Scientist: The target is a HicB-like antitoxin domain-containing protein from Pseudomonadota: MFLYIAIHKDAETGYGVTVPSLPGCFSYGNTLNQAIEEVKQAILFHIEGMLEDGKEPETNQPALETLITNPDYAGAQWFGIEVNIDHLTFKPERFNVSWPKYILNKVDTYVSQTHDTRSNFLAKAALERINRTEQNVGIAK

The starting nanobody, numbered sequentially along its chain, is: EVQLVESGGGLVQTGDSLRLSCAASGSISDDDAMAWFRQAPGKQRELVARVVVGGRTYYADFAKVRFTISRDTAKQTVYLQMSSLRPEDTAVYYCAVVQLPDFYWGQGTQVTVSS

Computed backbone of the complex, before any changes:
């Protein structure tokens, strides 16, 4: 996945990095190399959070000319980076499960009423359960 | 012209809890990210947690279980609730606000965890 990043030198503390296509995604490092490496991790965590919310990251970047002329980024240095997101695959997999019919009927009634799908609801519910369990027992991401 | 003031640091014992506060003065948008960083003696400054618009939070691996970041938008204040503190949590804790492309930092508050 290709992204543009904006880098600025903080005169007193080091390098700040922001990601225009991922609002709120940022890093900071005492050296330029550290700041760039940290932003790659910040991007991965940001994308993972979007997927947990059922959102897909925007893969199209703004035109660089639009970014460098934006007054909000005045004075920034611009870099293009590649981030490996293969472990965050978006491709659906099909698998078989055996569920009590009563439970499945509850799910189907709920998703029909909320204009959702069985697949999307179940995937989100599973992620919410996993995240709750990991937070309670301290399992690392 | 954003100024940040951290408070709530101090000397505590292993297993204690501590709540840090960071009050911002000046104009802060709801779109601006706020964060906590820490710097132990002889180490580089590292992210602890961040909060973005909509209340979405992100934690470093060491903080996921024991620390909670929260934001009071009306007070322009971000909090870090730390629990089950360990000696390795000893550091200066810094608040940050990211207003693209600038980072604004507080002066830091010392947290010392004795064994």
């Amino acid at each position: 996945m290709f992204l543009y990043i904006a880098i600025h030198k903080d005169a007193e503390t080091g390098y700040g990095v922001t990601v225009p296509s991922l609002p709120g995604c940022f890093s900071y490092g005492n050296t330029l190399n550290q700041a760039i490496e940290e932003v790659k991790q910040a991007i991965l965590f940001h994308i993972e959070g979007m997927l947990e919310d059922g959102k897909e990251p925007e893969t199209n970047q703004p035109a660089l000319e639009t970014l460098i002329t934006n007054p909000d980024y005045a004075g920034a240095q611009w870099f293009g980076i590649e981030v490996n997101i293969d472990h965050l695959t978006f491709k659906p997999e099909r698998f078989n499960v055996s569920w009590p019919k009563y439970i499945l009927n509850k799910v189907d009634t709920y998703v029909s009423q909320t204009h959702d799908t069985r697949s999307n609801f179940l995937a989100k519910a599973a992620l919410e359960r996993i995240n709750r369990t990991e937070q309670n027992v301290g399992i690392a991401k | 012209e954003v100024q940040l003031v951290e408070s709530g640091g101090g000397l505590v014992q292993t297993g204690d809890s501590l709540r840090l506060s960071c009050a911002a003065s000046g104009s802060i948008s709801d779109d601006d990210a706020m964060a906590w960083f820490r710097q132990a003696p002889g180490k580089q400054r590292e992210l602890v947690a961040r909060v973005v618009v909509g209340g979405r939070t992100y934690y470093a691996d060491f903080a996921k279980v024991r620390f909670t970041i929260s934001r009071d938008t009306a007070k322009q204040t971000v909090y870090l609730q730390m629990s089950s503190l360990r000696p390795e949590d000893t550091a200066v804790y810094y608040c940050a606000v990211v207003q693209l492309p600038d980072f604004y930092w507080g002066q830091g508050t010392q947290v010392t965890v004795s064994s």

Colleague: All structures and effects here are computed predictions, unconfirmed by experiment.

Scientist: The first round is R50L, in the binder's CDR2. What happens?

Colleague: It is expected to reduce affinity. R50 lies against the target's F26, and with leucine the binder cannot be placed reliably. Leucine ordinarily suits an aromatic neighbour, so the position may need arginine's reach or polar tip. The starting design remains our reference.

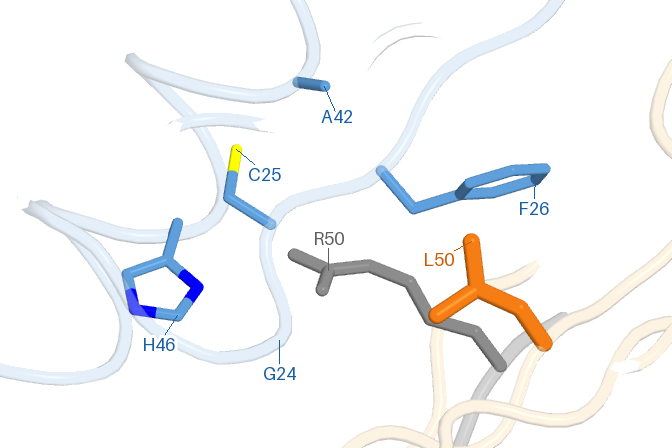
R50L, with the old side chain gray, the new one orange, and target residues including F26, A42 and H46 blue. Here and below, any dashes link polar atoms that lie close in one sampled model; the discussion ignores those that don't recur across predictions.

Scientist: What about A33M/Y58V?

Colleague: This pair is also expected to reduce affinity and is dropped. A33 in CDR1 touches target F26, while Y58 in CDR2 meets target F45. The new arrangement is uncertain. Methionine might crowd one ring, or valine fall short of the other.

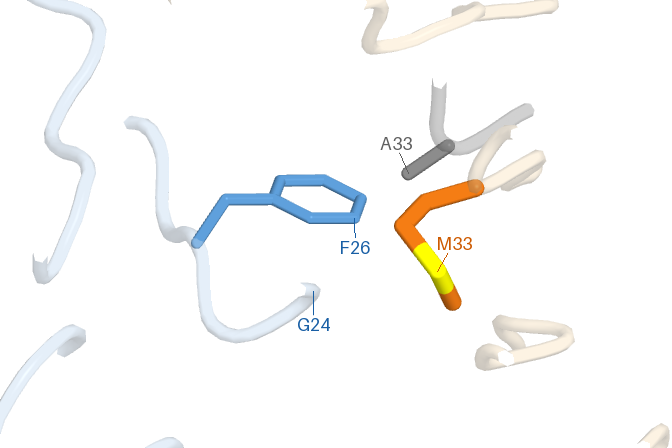
A33M beside target G24 and F26.

Scientist: And A33I/V52N?

Colleague: Reduced affinity is expected, so the reference stands. Binder A33 and V52 originally rest on target F26 and G24, respectively, and the variant has no dependable pose. Either added bulk at 33 or polarity at 52 could be responsible.

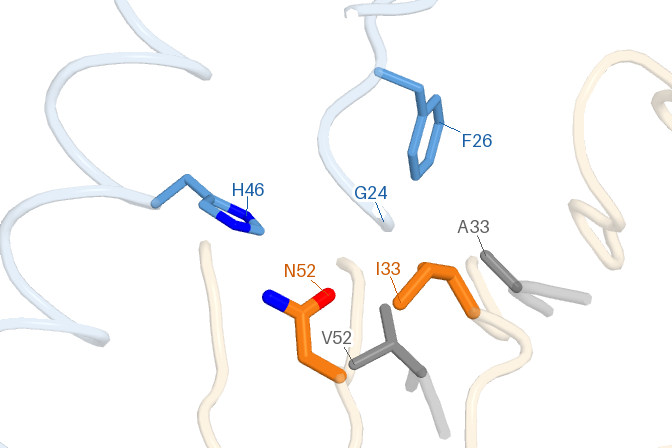
A33I/V52N with target G24, F26 and H46.

Scientist: What does Y58F do?

Colleague: Predicted affinity hardly moves, and tyrosine stays. Phenylalanine still covers target F45, suggesting that the hydroxyl is dispensable here. Binder R56 loses its hydrogen bond to the backbone of target G49, at no evident cost.

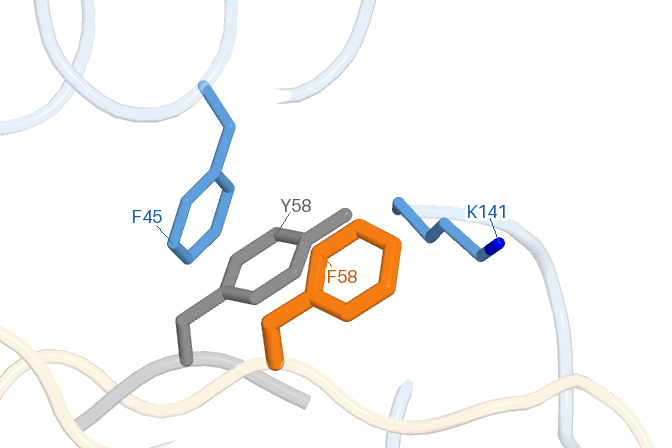
Y58F near target F45 and K141.

Scientist: How does R50Q fare?

Colleague: It is expected to leave affinity about the same and is not adopted. Glutamine keeps the contact with target F26, although binder V52 and F103 lose target G24 and Y28, respectively. Compared with leucine, a longer side chain with a polar end seems easier to accommodate.

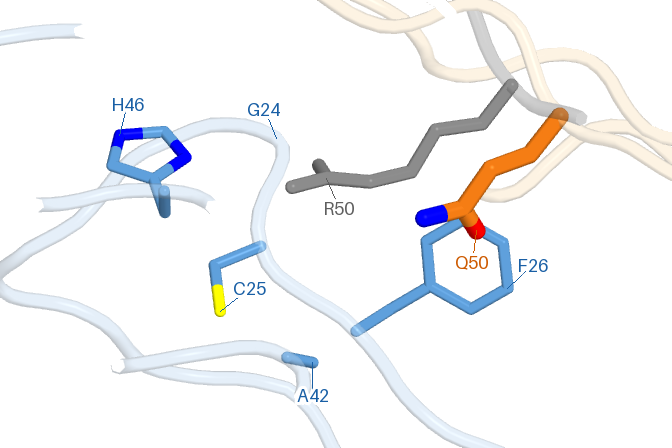
R50Q among target G24, F26, A42 and H46.

Scientist: What about R56S, also in CDR2?

Colleague: No real change in affinity is expected, so arginine remains. R56 touches target G49, hydrogen-bonds to its backbone and forms a salt bridge with target D53. Serine replaces all this with a hydrogen bond to D53. The salt bridge apparently adds little, as is common for charges exposed to water.

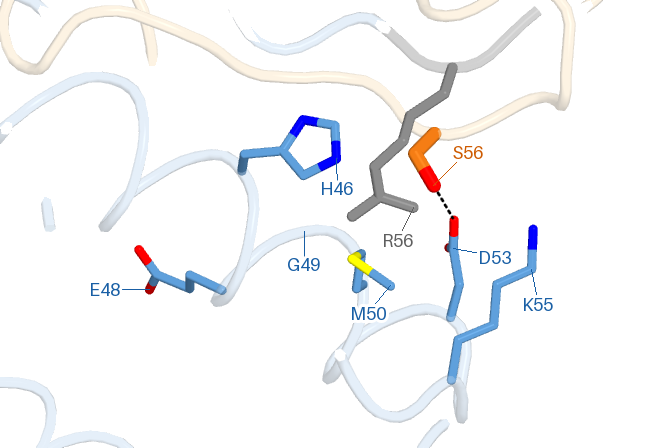
R56S with target E48, G49, D53 and K55.

Scientist: And V52Y?

Colleague: Expected affinity stays level, and the reference holds. Valine touches target G24, whereas tyrosine reaches target F45 and H46. Meanwhile, binder Q44 and R56 lose hydrogen bonds to target Q34 and G49, and binder P101 leaves target H8. The gains and losses may cancel.

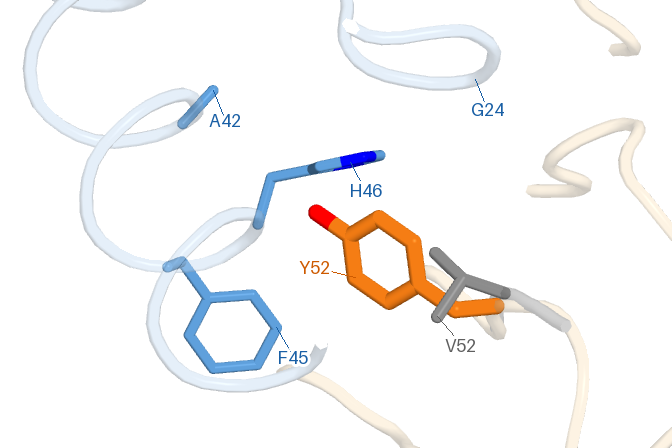
V52Y near target G24, F45 and H46, with the old binder laid onto the new pose.

Scientist: What happens with P101E, in CDR3?

Colleague: It is expected to enhance affinity and becomes the reference. Proline rests against target H8 and Y73. Glutamate instead hydrogen-bonds to H8 through its backbone and touches target D72, despite their like charges. Replacing proline frees a backbone NH and loosens the loop, which may matter more than the charge.

Elsewhere, binder R45 and L47 gain contacts with target Y28 and F26, and binder Y58 bonds to the backbone of target F45. Binder R56, L100 and F103 give up their respective bond to target G49 and contacts with target T18 and Y28.

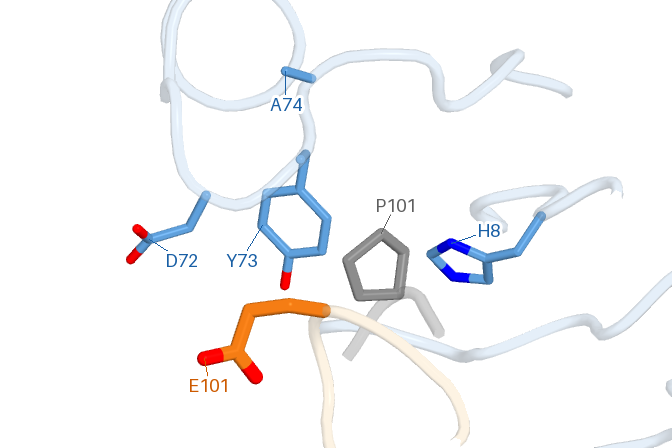
P101E beside target H8, D72 and Y73.

Scientist: What does F103Q do on that background?

Colleague: A large reduction in affinity is expected, so it is discarded. F103 in CDR3 lies across target G16, V17 and F26, and with glutamine no convincing complex emerges. A flexible polar amide probably cannot replace the ring on this nonpolar patch.

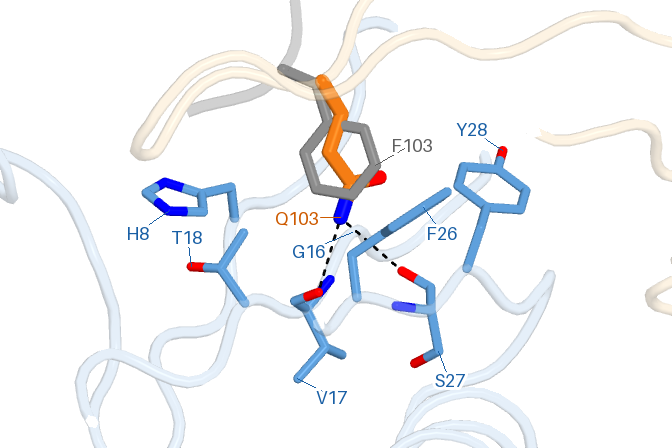
F103Q with target G16, V17, F26 and Y28.

Scientist: And D102G/F103Y?

Colleague: Together they are expected to reduce affinity, and neither is kept. Binder position 102 only grazes target H8, before and after. Tyrosine retains target G16 and F26, loses V17 and bonds to the backbone of S27. Binder R45 and R56 gain hydrogen bonds, while binder L100 loses its backbone bond to target T18. Burying a hydroxyl or making the loop floppier could outweigh the new bonds, but the two substitutions cannot be separated.

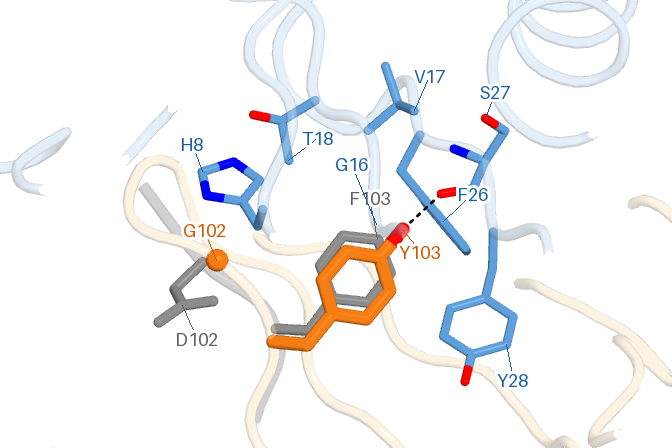
D102G/F103Y among target H8, G16, F26 and S27.

Scientist: What about G55I, in CDR2?

Colleague: This substitution is expected to enhance affinity greatly, and it joins P101E in the reference. Glycine has no consistent partner, whereas isoleucine sits against target H46. Neighbouring binder R56 now meets target F45 and E48 and bonds to the F45 backbone, as binder Y58 loses that bond. The added hydrophobic surface plausibly fills unused space and helps seat the loop.

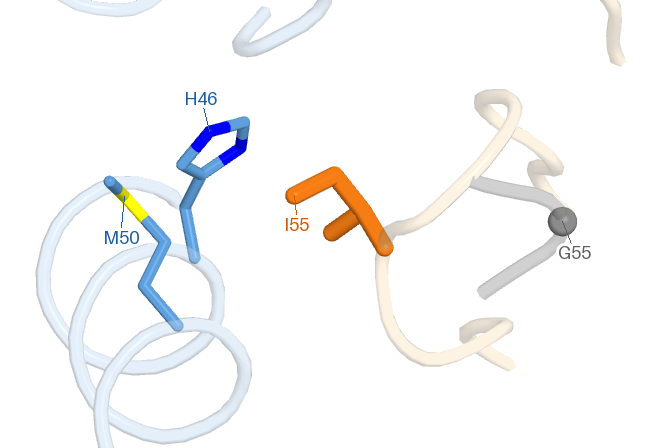
G55I near target H46 and M50, with the old binder laid onto the new pose.

Scientist: How does V98L/D102R in CDR3 turn out?

Colleague: It is expected to reduce affinity sharply, leaving the reference unchanged. V98 touches target F26, and leucine reaches target T18 as well. R102 finds no steady partner, where aspartate brushed target H8. Binder E101 gains a bond to T18, but binder A35 loses F26 and binder D31 loses target P23 and G24. CDR1 seems to be displaced, though this round cannot say by which substitution.

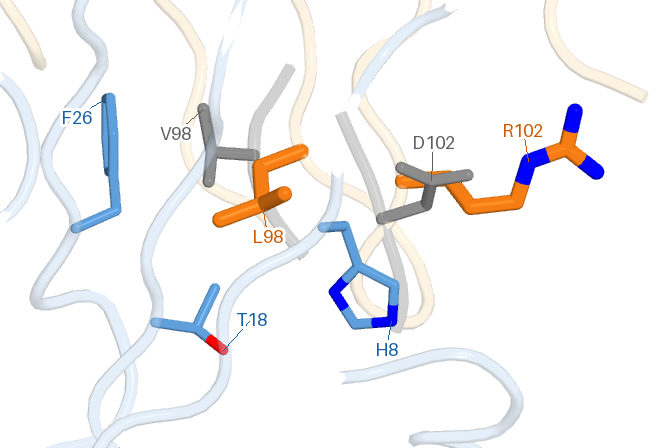
V98L/D102R with target H8, T18 and F26.

Scientist: And D31T/R50K?

Colleague: Affinity is predicted to be much the same, so neither is carried forward. Like aspartate, T31 touches target P23 and bonds backbone to backbone with target G24, a link that needs no particular side chain. K50 stays against target F26 and adds a bond to its backbone, consistent with a preference for long, polar-tipped residues there.

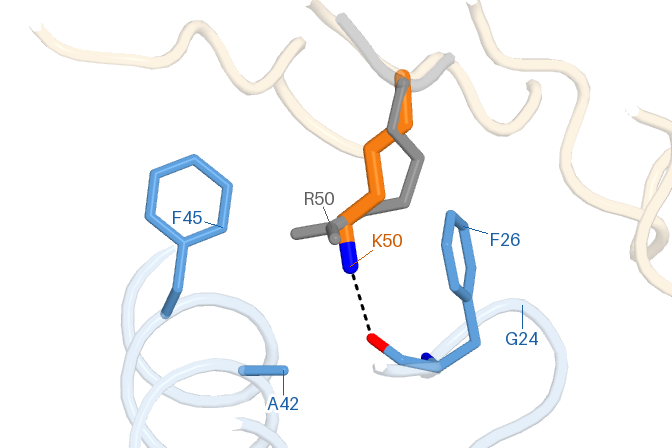
R50K beside target G24, F26, A42 and F45.

Scientist: What does V98L do alone?

Colleague: It is expected to reduce affinity greatly, and valine stays. Leucine again touches target T18 and F26 while binder A35 loses F26. Binder D31 and R56 also lose hydrogen bonds to the backbones of target G24 and F45. So V98L is enough to cause a large drop, perhaps by wedging neighbouring residues away from the target.

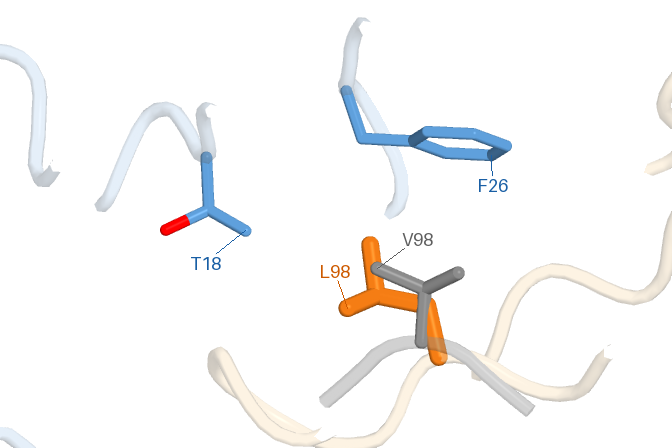
V98L against target T18 and F26.

Scientist: What about D102R/F103L?

Colleague: Enhanced affinity is expected, and both enter the reference. R102 rests against target H8, which aspartate only skimmed. Leucine keeps target F26 and Y28 but gives up the H8 and G16 contacts that phenylalanine makes in the outgoing reference.

Binder E101 now touches target T18 and bonds to it through both backbone and side chain. Binder L100 loses its T18 bond and its contact with target Y73, and binder L47 leaves F26. A smaller hydrophobic residue may let CDR3 resettle, but the credit belongs to the pair.

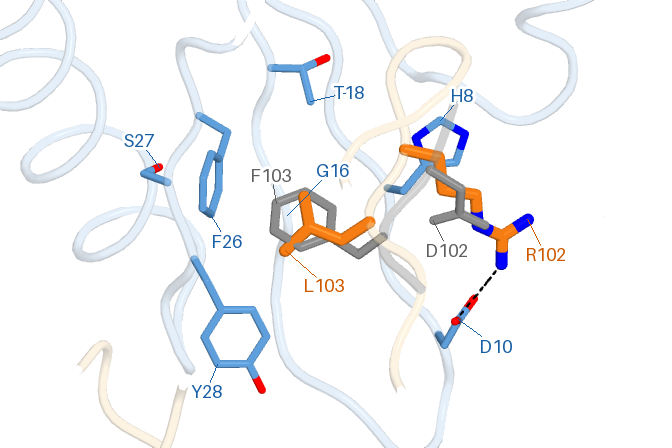
D102R/F103L among target H8, T18, F26 and Y28.

Scientist: How about G54S, in CDR2?

Colleague: It is expected to have little effect on affinity, so glycine is retained. G54 makes a backbone hydrogen bond to target K55, while serine only brushes target D53 and K55. That bond appears to contribute little.

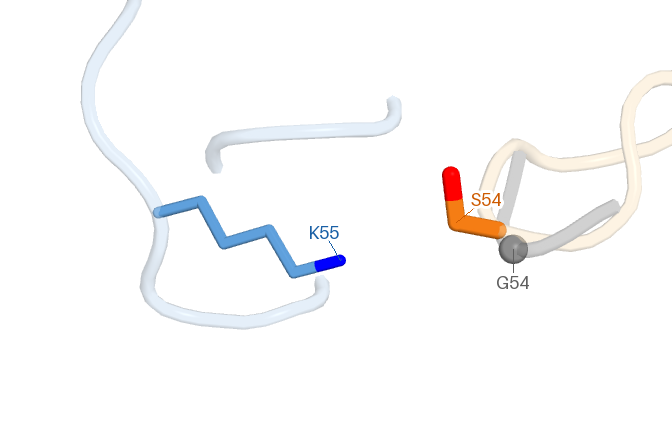
G54S beside target K55.

Scientist: And I55L/V98R?

Colleague: The expectation is a steep reduction in affinity, and the pair is set aside. Binder I55 and V98 sit on target H46 and F26, but the variant's placement is too uncertain to read contacts from. Given V98L, a large charged residue at 98 is the likelier cause, although I55L is never tested alone.

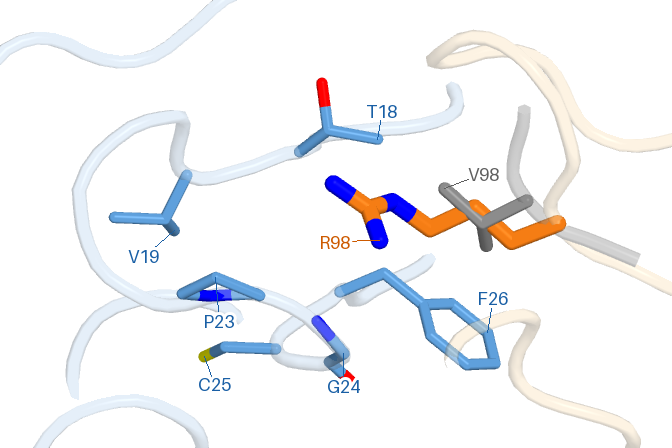
V98R with target T18, P23, G24 and F26.

Scientist: What happens with V98L/L100Q?

Colleague: This too is expected to reduce affinity strongly and is not kept. Q100 preserves leucine's contact with target D72, and L98 again spans target T18 and F26. Binder Q44 and E101 gain contacts, but binder D31, A33 and A35 lose their packing against target P23, G24 and F26, respectively. The resemblance to V98L alone points to crowding at 98.

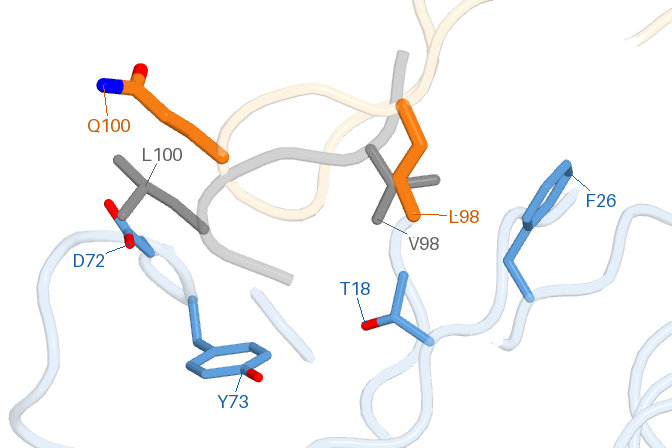
V98L/L100Q near target T18, F26, D72 and Y73.

Scientist: Which design comes out best overall?

Colleague: The one carrying G55I/P101E/D102R/F103L, a combination expected to enhance affinity greatly over the start. Its sequence is: EVQLVESGGGLVQTGDSLRLSCAASGSISDDDAMAWFRQAPGKQRELVARVVVGIRTYYADFAKVRFTISRDTAKQTVYLQMSSLRPEDTAVYYCAVVQLERLYWGQGTQVTVSS

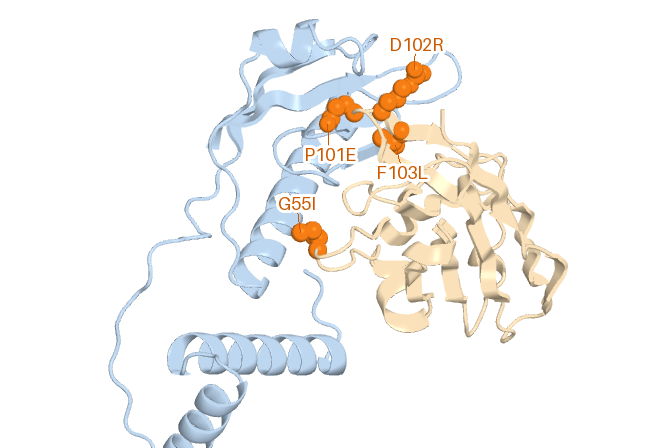
The final complex, with the target pale blue, the binder pale orange and the substituted side chains as orange spheres.

Scientist: So what does this target want from a binder?

Colleague: The predictions favor a close, mostly hydrophobic fit around target F26 and Y28, supplied by binder A33, A35, F37, V98, L103 and W105. Beside them, binder position 50 accepts a long side chain with a polar end: arginine, glutamine or lysine.

Along the target helix bearing F45 and H46, they favor isoleucine at binder 55, with an aromatic ring retained at 58. Near target H8 and T18, they favor glutamate over proline at binder 101, probably for its backbone hydrogen bonding, and R102 together with L103.

They argue against enlarging binder V98, putting leucine at 50 or putting glutamine at 103. Bulk at 33 also looks unfavorable, though it appears only in paired substitutions. An added contact is a poor guide by itself, because a side chain that reaches more of the target can cost its neighbours their fit.